# Design review: a minibinder for a muconolactone isomerase domain

The target was a muconolactone isomerase domain-containing protein from Bacteroidota: MKRIHINITTNLTSVPNLDEMVAKEFARGKELADQGIEEILFTKDDFTGAILIFKGVDLEKAKELIATFPLFPYFTNVEYQEVTKHS

The starting binder had 74 residues: SVRAAIERVTDRIERSGAEPSSGFFAGVAALAQHIRRLDAERVRSILRRMFDAYGVEPDDDEIEELVREFLEDN

Computed backbone of the complex, before any changes:
């Protein structure tokens, strides 16, 4: 089944109102998960970002959705790859 | 240390049976990248929000121990 692998790198050191911004990011992530779009999350062990697996959306839609995250201005790199889940 | 405290938070949430979401990554990254600029109130607020998002309600002593661990190293 088709998925979008999304590799996010961040620099959150200059985020204003950090606790509020994190809460808004939580709310947005929960909305996508409730819609069945955000299937899997990996946090990077160096704490610089995350890897997401999106389900049920194409590449263009995945890019649109990532841009709706409140912390998107602080994503320093976002790489998208169409992938196929075999199990 | 920050790494140890994050592992404890992660472990607590996973033992509750919670599902991952991008909000968890935001909380982990924010704590790790900002720890030298955060005071106890902000760390507590972020931890509460992370736990609340996963339906976990640690008691006040547990939260304060995590806050201390985040702030005492680095």
């Amino acid at each position: 089944m088709k998925r979008i692998h999304i590799n996010i790198t961040t620099n959150l050191t200059s985020v204003p109102n950090l606790d509020e911004m994190v809460a808004k990011e939580f709310a947005r992530g929960k909305e996508l998960a409730d819609q069945g779009i955000e299937e899997i999350l990996f946090t990077k062990d160096d704490f610089t970002g995350a890897i997401l697996i999106f389900k049920g959306v194409d590449l263009e839609k995945a890019k649109e959705l990532i841009a709706t995250f409140p912390l998107f201005p602080y994503f320093t790199n976002v790489e998208y790859q169409e992938v196929t889940k075999h199990s | 240390s920050v790494r140890a405290a994050i592992e404890r938070v992660t472990d607590r949430i996973e033992r509750s049976g919670a599902e991952p979401s991008s909000g968890f990554f935001a909380g982990v990254a924010a704590l790790a990248q900002h720890i030298r600029r955060l005071d106890a109130e902000r760390v507590r607020s972020i931890l509460r929000r992370m736990f609340d998002a996963y339906g976990v309600e640690p008691d006040d002593d547990e939260i304060e121990e995590l806050v201390r661990e985040f702030l005492e190293d680095n």

The site combined a helical face of the target (L18, D19, E25, F26), strand residues L41 and L52, and loops carrying L12, T13, E38, D45 and F47. Binder helix 2 made most of the initial contacts, while helix 1 met the F47 loop and helix 3 lay against the helical face.

All structures were predicted, and every outcome came from a computed interface score, untested by experiment. Edit positions refer to the binder, and the baseline means the best design at the time.

## 1. Positions 19, 22, 46 and 49

The first variant changed E to R at position 19, S to A at 22, I to M at 46 and R to L at 49, and it ranked better. Binder A22 lost the serine's hydrogen bond to target E38 but kept the backbone one. M46 traded target L18 for V22, L49 added target D19, and R19 grazed target E39. No single edit could be credited, and all four entered the baseline.

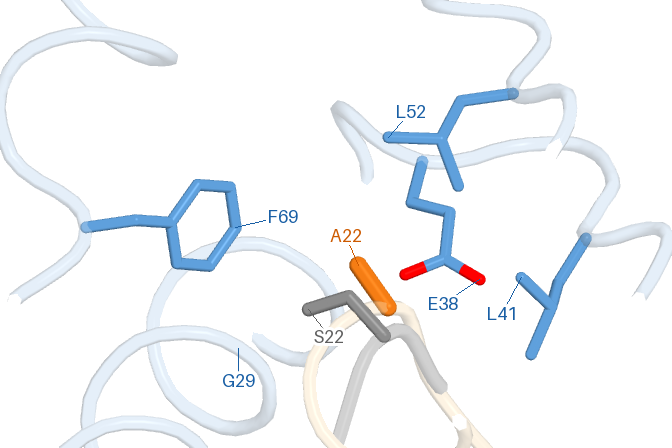
S to A at position 22, with the old side chain gray, the new one orange, and target residues including E38, L52 and F69 blue. Here and below, any dashes link polar atoms that lie close in one sampled model; the text goes by what most predictions agree on, which may be fewer bonds.

## 2. Positions 2, 29, 30 and 32

Changing V to I at position 2, A to V at both 29 and 30, and A to L at 32 gave a far poorer predicted binder, with no reliable placement. V2 had touched target F47, and the alanines had faced target L12, L18 and F47. Larger side chains may have held helix 2 off that surface.

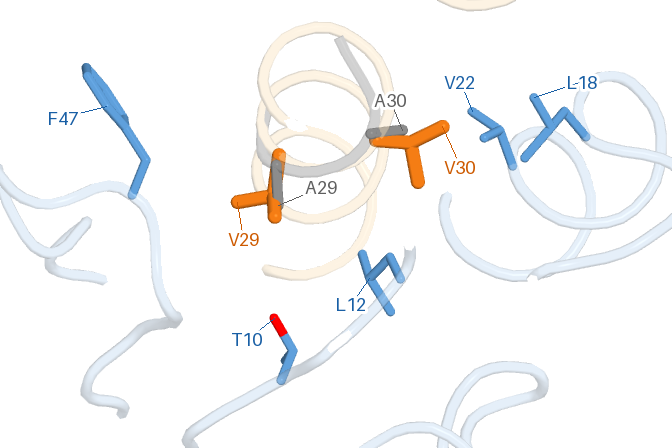
A to V at positions 29 and 30, near target L12, L18 and F47.

## 3. Position 29

A to K at position 29 ranked far worse. The alanine had only brushed target T10, L12 and F47, yet with lysine the complex could not be modelled confidently. Those light contacts probably concealed a tight space, unsuited to a long, charged side chain.

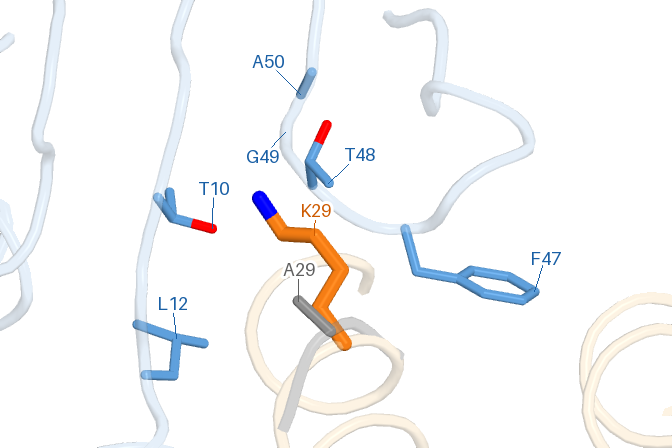
A to K at position 29, near target T10, L12 and F47.

## 4. Positions 24 and 26

F to L at position 24 with A to T at 26 was superior by the score. Binder T26 kept the alanine's packing against target E25, added a hydrogen bond to it and reached target F75. Threonine's hydroxyl and methyl plausibly suited this partly polar patch. Binder L24 also sat against target F26 more fully than phenylalanine had, so either edit could have helped. Both were kept.

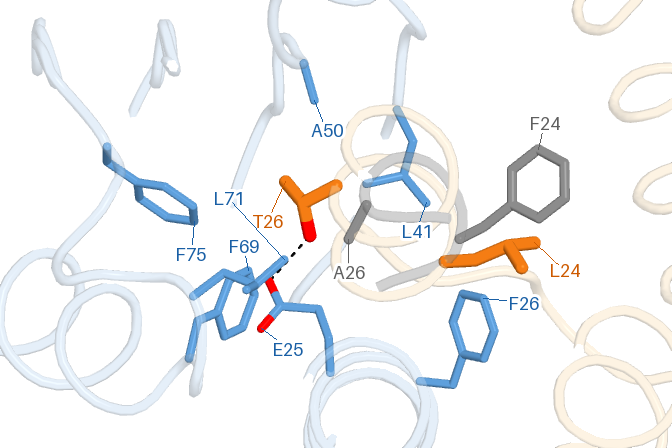
A to T at position 26 and F to L at 24, near target E25, F26 and F75.

## 5. Positions 3, 24, 34 and 50

A variant with R to P at position 3, L to V at 24, H to Y at 34 and M to F at 50 ranked far worse, and its placement was uncertain. In the baseline, R3 had formed a salt bridge with target D45, H34 had hydrogen-bonded to the target's T13 backbone, and L24 and M50 had touched target F26. With so much altered, the cause was unresolved.

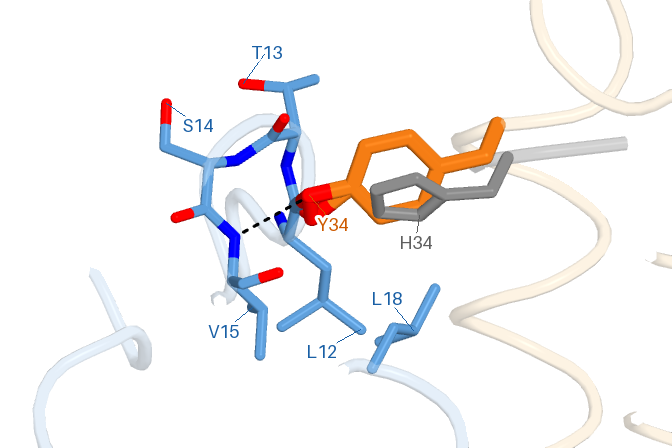
H to Y at position 34, near target T13, V15 and L18.

## 6. Positions 34 and 46

H to Y at position 34 with M to R at 46 was far inferior by the score. No dependable complex emerged. Tyrosine may have been too long to reproduce the histidine's bond to target T13, or arginine may have fitted poorly where methionine had covered target D19 and V22. Neither edit was tested alone.

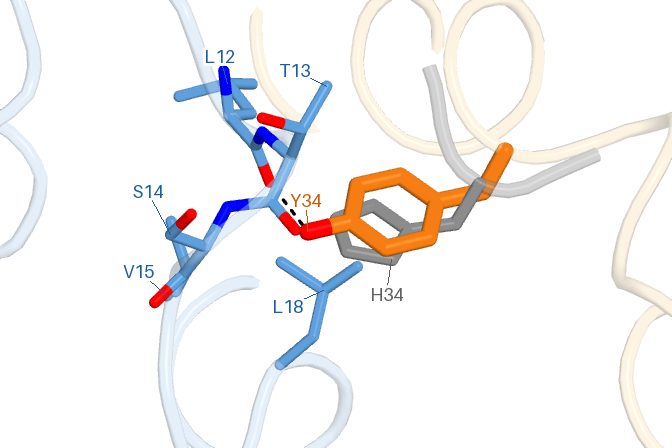
H to Y at position 34, beside target L12 through V15.

## 7. Position 53

A to Q at position 53 made a far better predicted binder and joined the baseline. Alanine had scarcely reached target F26 and K30, whereas glutamine packed against F26 and hydrogen-bonded to its backbone. Extra reach with an amide tip likely explained the gain, which came despite lost hydrogen bonds from binder S21 and Q33.

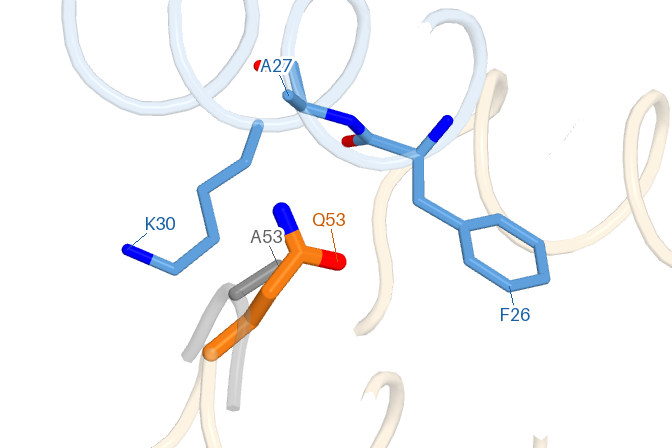
A to Q at position 53, near target F26, A27 and K30.

## 8. Position 54

With Y to F at position 54, the design ranked far worse. The ring still lay against target K30, but neighbouring binder Q53 lost its bond to the target's F26 backbone. The tyrosine hydroxyl had shown no hydrogen bond to the target, so its role may have been indirect, perhaps in positioning helix 3.

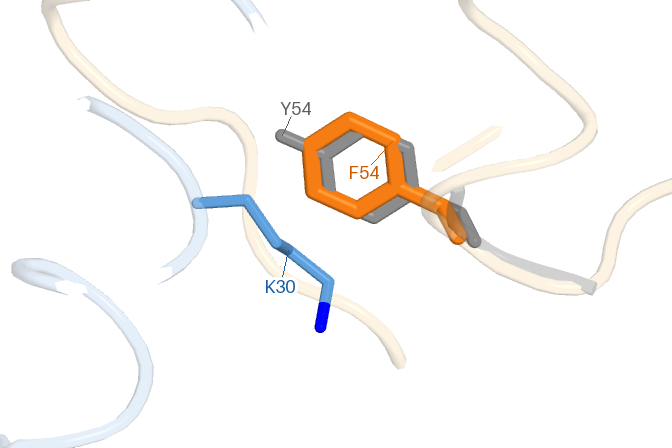
Y to F at position 54, beside target K30.

## 9. Position 21

S to F at position 21 proved far inferior by the score. Serine had touched only target G29, while the ring also reached F26, K30 and A33. However, binder A22 left target L52, and binder L24 moved from target F26 to L41 and T43. Bulk in this loop seemed to gain contacts by unsettling the start of helix 2.

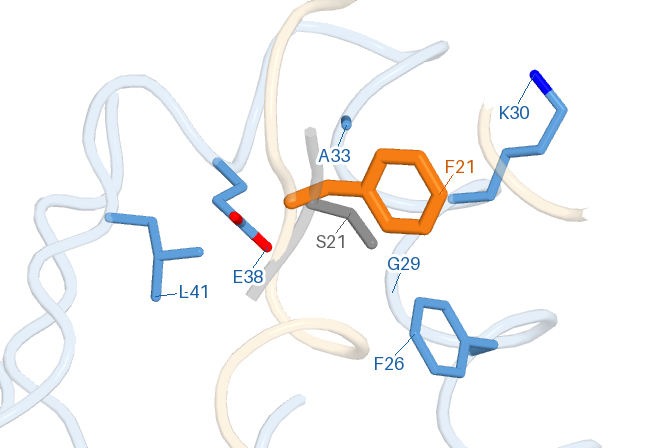
S to F at position 21, near target F26, G29, K30 and A33.

## 10. Positions 27 and 29

Pairing G to D at position 27 with A to V at 29 produced a far poorer predicted binder. Glycine had skimmed target V22, E25, F26 and L71, and aspartate now pressed against V22. Binder V29 added target L12 to its F47 contact. A carboxylate between hydrophobic residues and target E25 was plausibly costly, though crowding by valine could also have contributed.

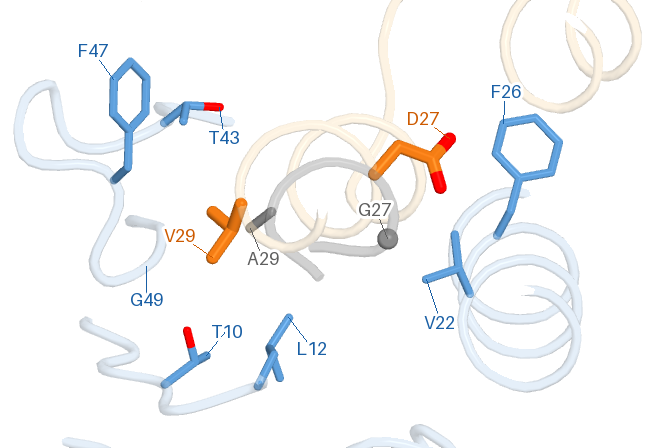
A to V at position 29 and G to D at 27, near target L12, V22 and F47.

## 11. Position 25

F to D at position 25 ranked far worse. The ring had rested on target strand residues L41 and T43. Aspartate kept only L41, and the binder shifted, losing packing against target F26, F47 and L52. This suggested that the large nonpolar side chain helped seat the whole binder.

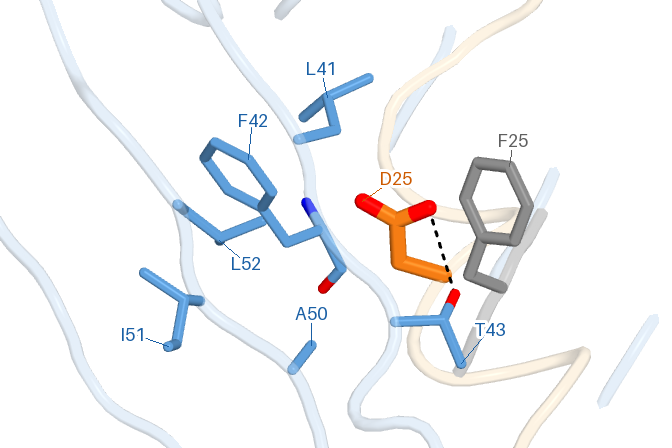
F to D at position 25, near target L41, T43 and L52.

## 12. Positions 3 and 25

The variant carrying R to M at position 3 and F to H at 25 was far inferior by the score. Binder M3 still touched target D45 and F47 but could not donate arginine's hydrogen bond to the D45 backbone. Binder H25 retained its packing and gained a hydrogen bond to target T43. The missing arginine, the more polar ring or both may have outweighed that gain.

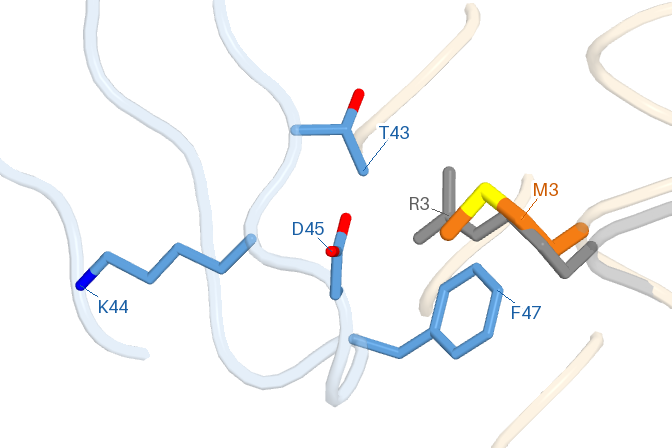
R to M at position 3, near target D45 and F47.

## 13. Positions 3 and 46

R to Q at position 3 with M to I at 46 ranked far worse. Binder Q3 kept target F47 but lost D45, and binder I46 touched target F26 instead of D19 and V22. The bond from binder Q53 to the target backbone also disappeared. Both flanking helices were affected, so neither edit could take sole blame.

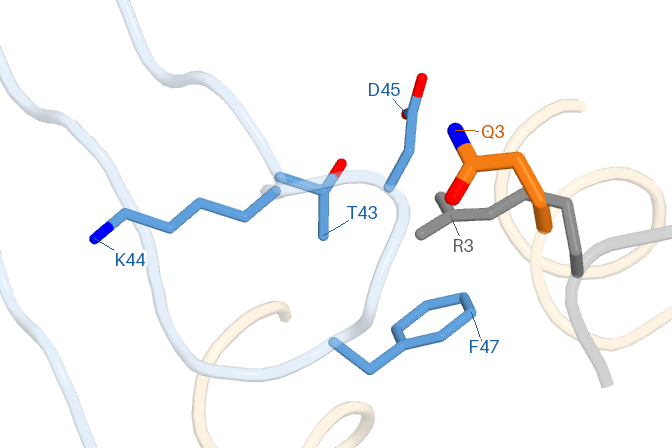
R to Q at position 3, near target D45 and F47.

## 14. Position 42

R to I at position 42 left the ranking about the same and was not adopted. A salt bridge with target D19 gave way to a glancing contact. That charge pair apparently contributed little, as is common for salt bridges exposed to water.

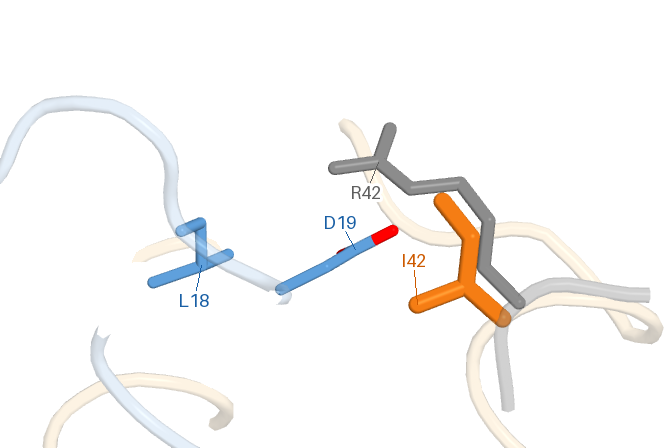
R to I at position 42, near target L18 and D19.

## 15. Positions 24 and 33

L to F at position 24, a reversion, together with Q to M at 33 yielded a better predicted binder. Binder M33 gave up glutamine's hydrogen bonds to the target backbone at L12, T13 and F47 while still packing against L12 and T13. Binder F24 only grazed target F26, where leucine had packed. The contacts did not explain the gain, although methionine may have been easier to bury than an amide. Both edits were carried forward.

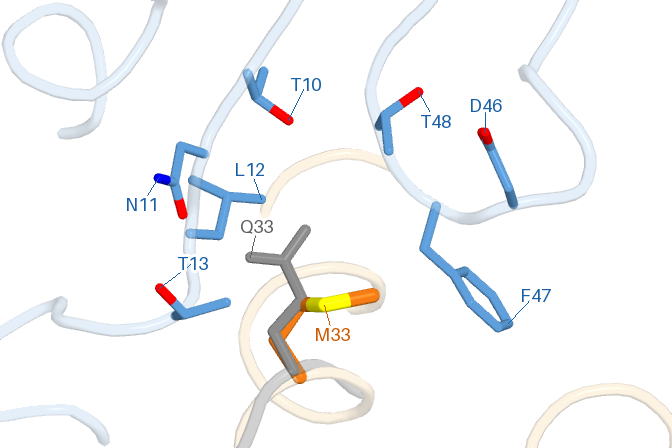
Q to M at position 33, near target L12, T13 and F47.

## 16. Positions 30 and 38

A to V at position 30 with L to I at 38 ranked far worse, leaving no trustworthy binding geometry. A30 had sat against target L12, while L38 had been marginal, near target L18. Crowding at position 30 seemed the likelier cause and agreed with variant 2, but that edit was never isolated.

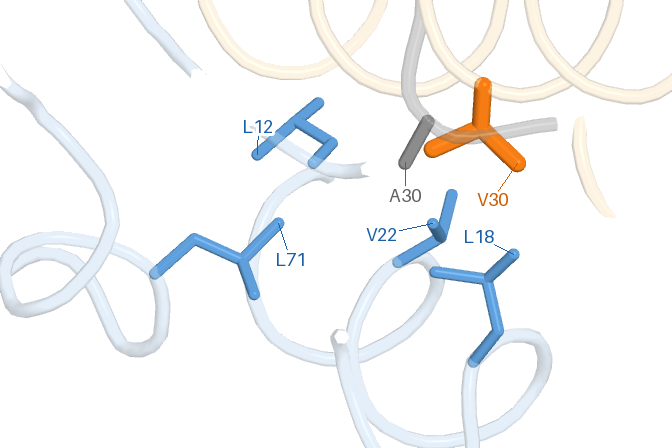
A to V at position 30, near target L12, L18 and V22.

## 17. Position 28

V to F at position 28 was inferior by the score. Both side chains contacted target F26, but with the larger one, binder L49 lost its packing there and binder Q53 lost its hydrogen bond. The added ring probably competed with helix 3 for room around that target residue.

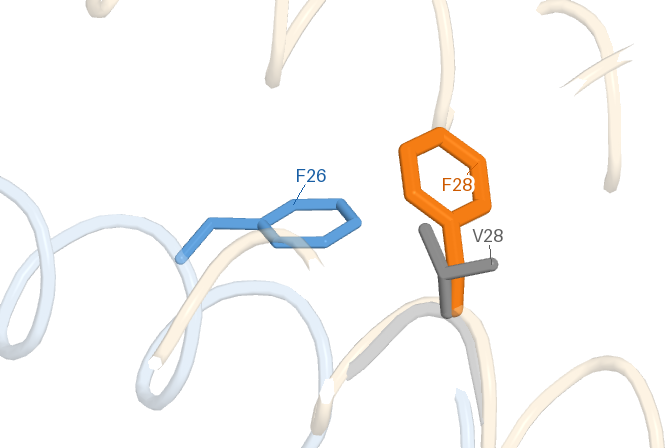
V to F at position 28, beside target F26.

## 18. Position 19

R to P at position 19 gave a far poorer predicted binder that could not be placed with confidence. In this baseline, R19 had hydrogen-bonded to the target backbone at E38 and E39. Proline could donate no such bonds and may also have distorted the loop leading into helix 2.

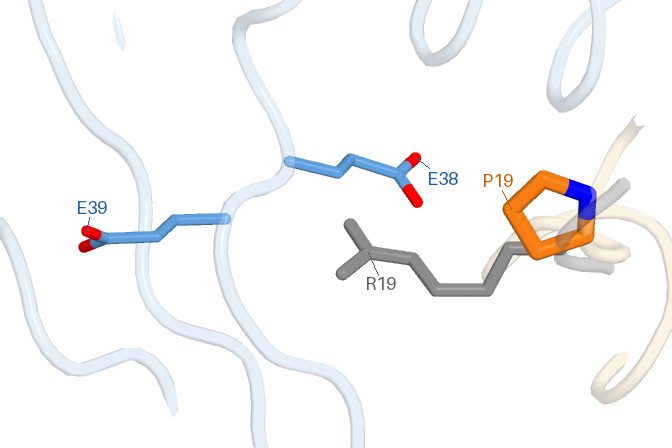
R to P at position 19, near target E38 and E39.

## 19. Positions 3 and 42

Combining R to L at position 3 with R to H at 42 ranked far worse. Binder L3 kept its packing but lost both the salt bridge and the backbone hydrogen bond to target D45. Binder H42 replaced the salt bridge to target D19 with a hydrogen bond and packing. Since position 42 had tolerated isoleucine, the loss of R3 was the more probable cause.

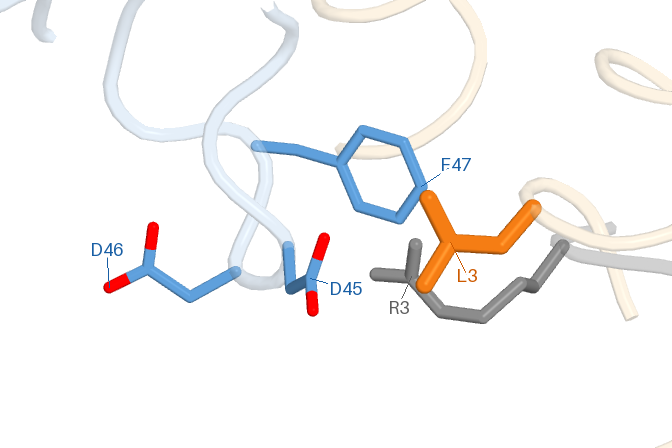
R to L at position 3, near target D45, D46 and F47.

## The final design

Variant 15 was the best overall and ranked far better than the start: SVRAAIERVTDRIERSGARPSAGFFTGVAALAMHIRRLDAERVRSMLRLMFDQYGVEPDDDEIEELVREFLEDN

It differed from the starting binder in carrying R19, A22, T26, M33, M46, L49 and Q53, and its interface was predicted with confidence.

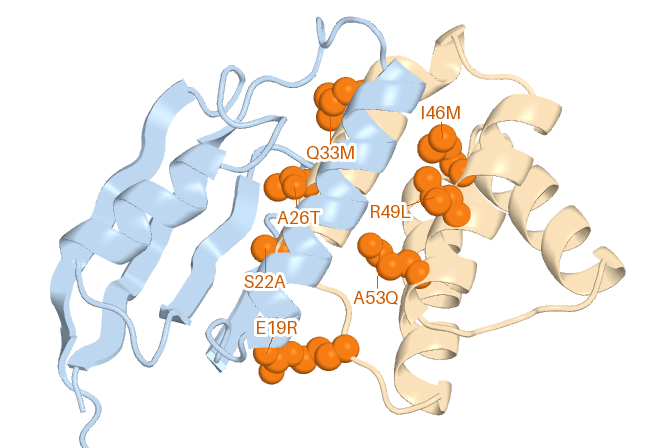
The final complex, with the target pale blue, the binder pale orange and side chains that differ from the start as orange spheres.

## What this target wants from a binder

The predictions favored a closely seated, largely nonpolar helix 2. Binder F25 covered target L41 and T43, alanines at 29 and 30 fitted against target F47 and L12, and glycine remained at 27. Binder T26 met target E25 and F75, while binder M33 and H34 lay along the target's T13 loop. Of these preferences, only those at 25 and 29 were tested by single edits.

Around target F26 and K30, the predictions favored a modest valine at binder position 28, glutamine at 53 to reach the target backbone, and tyrosine at 54. Binder M46, L49 and M50 supplied nonpolar packing along the same target helix. Elsewhere, the favored residues were arginine at 3, facing target D45, and arginine at 19, facing the target backbone at E38 and E39. Every variant lacking R3 ranked far worse, though each carried other edits, whereas the salt bridge from binder R42 appeared dispensable.

The predictions argued against added bulk at binder positions 21 and 28 and probably 30, aspartate at 25, lysine at 29, proline at 19 and removal of the hydroxyl at 54. They favored preserving the fit of neighbouring residues over gaining contacts at any one position.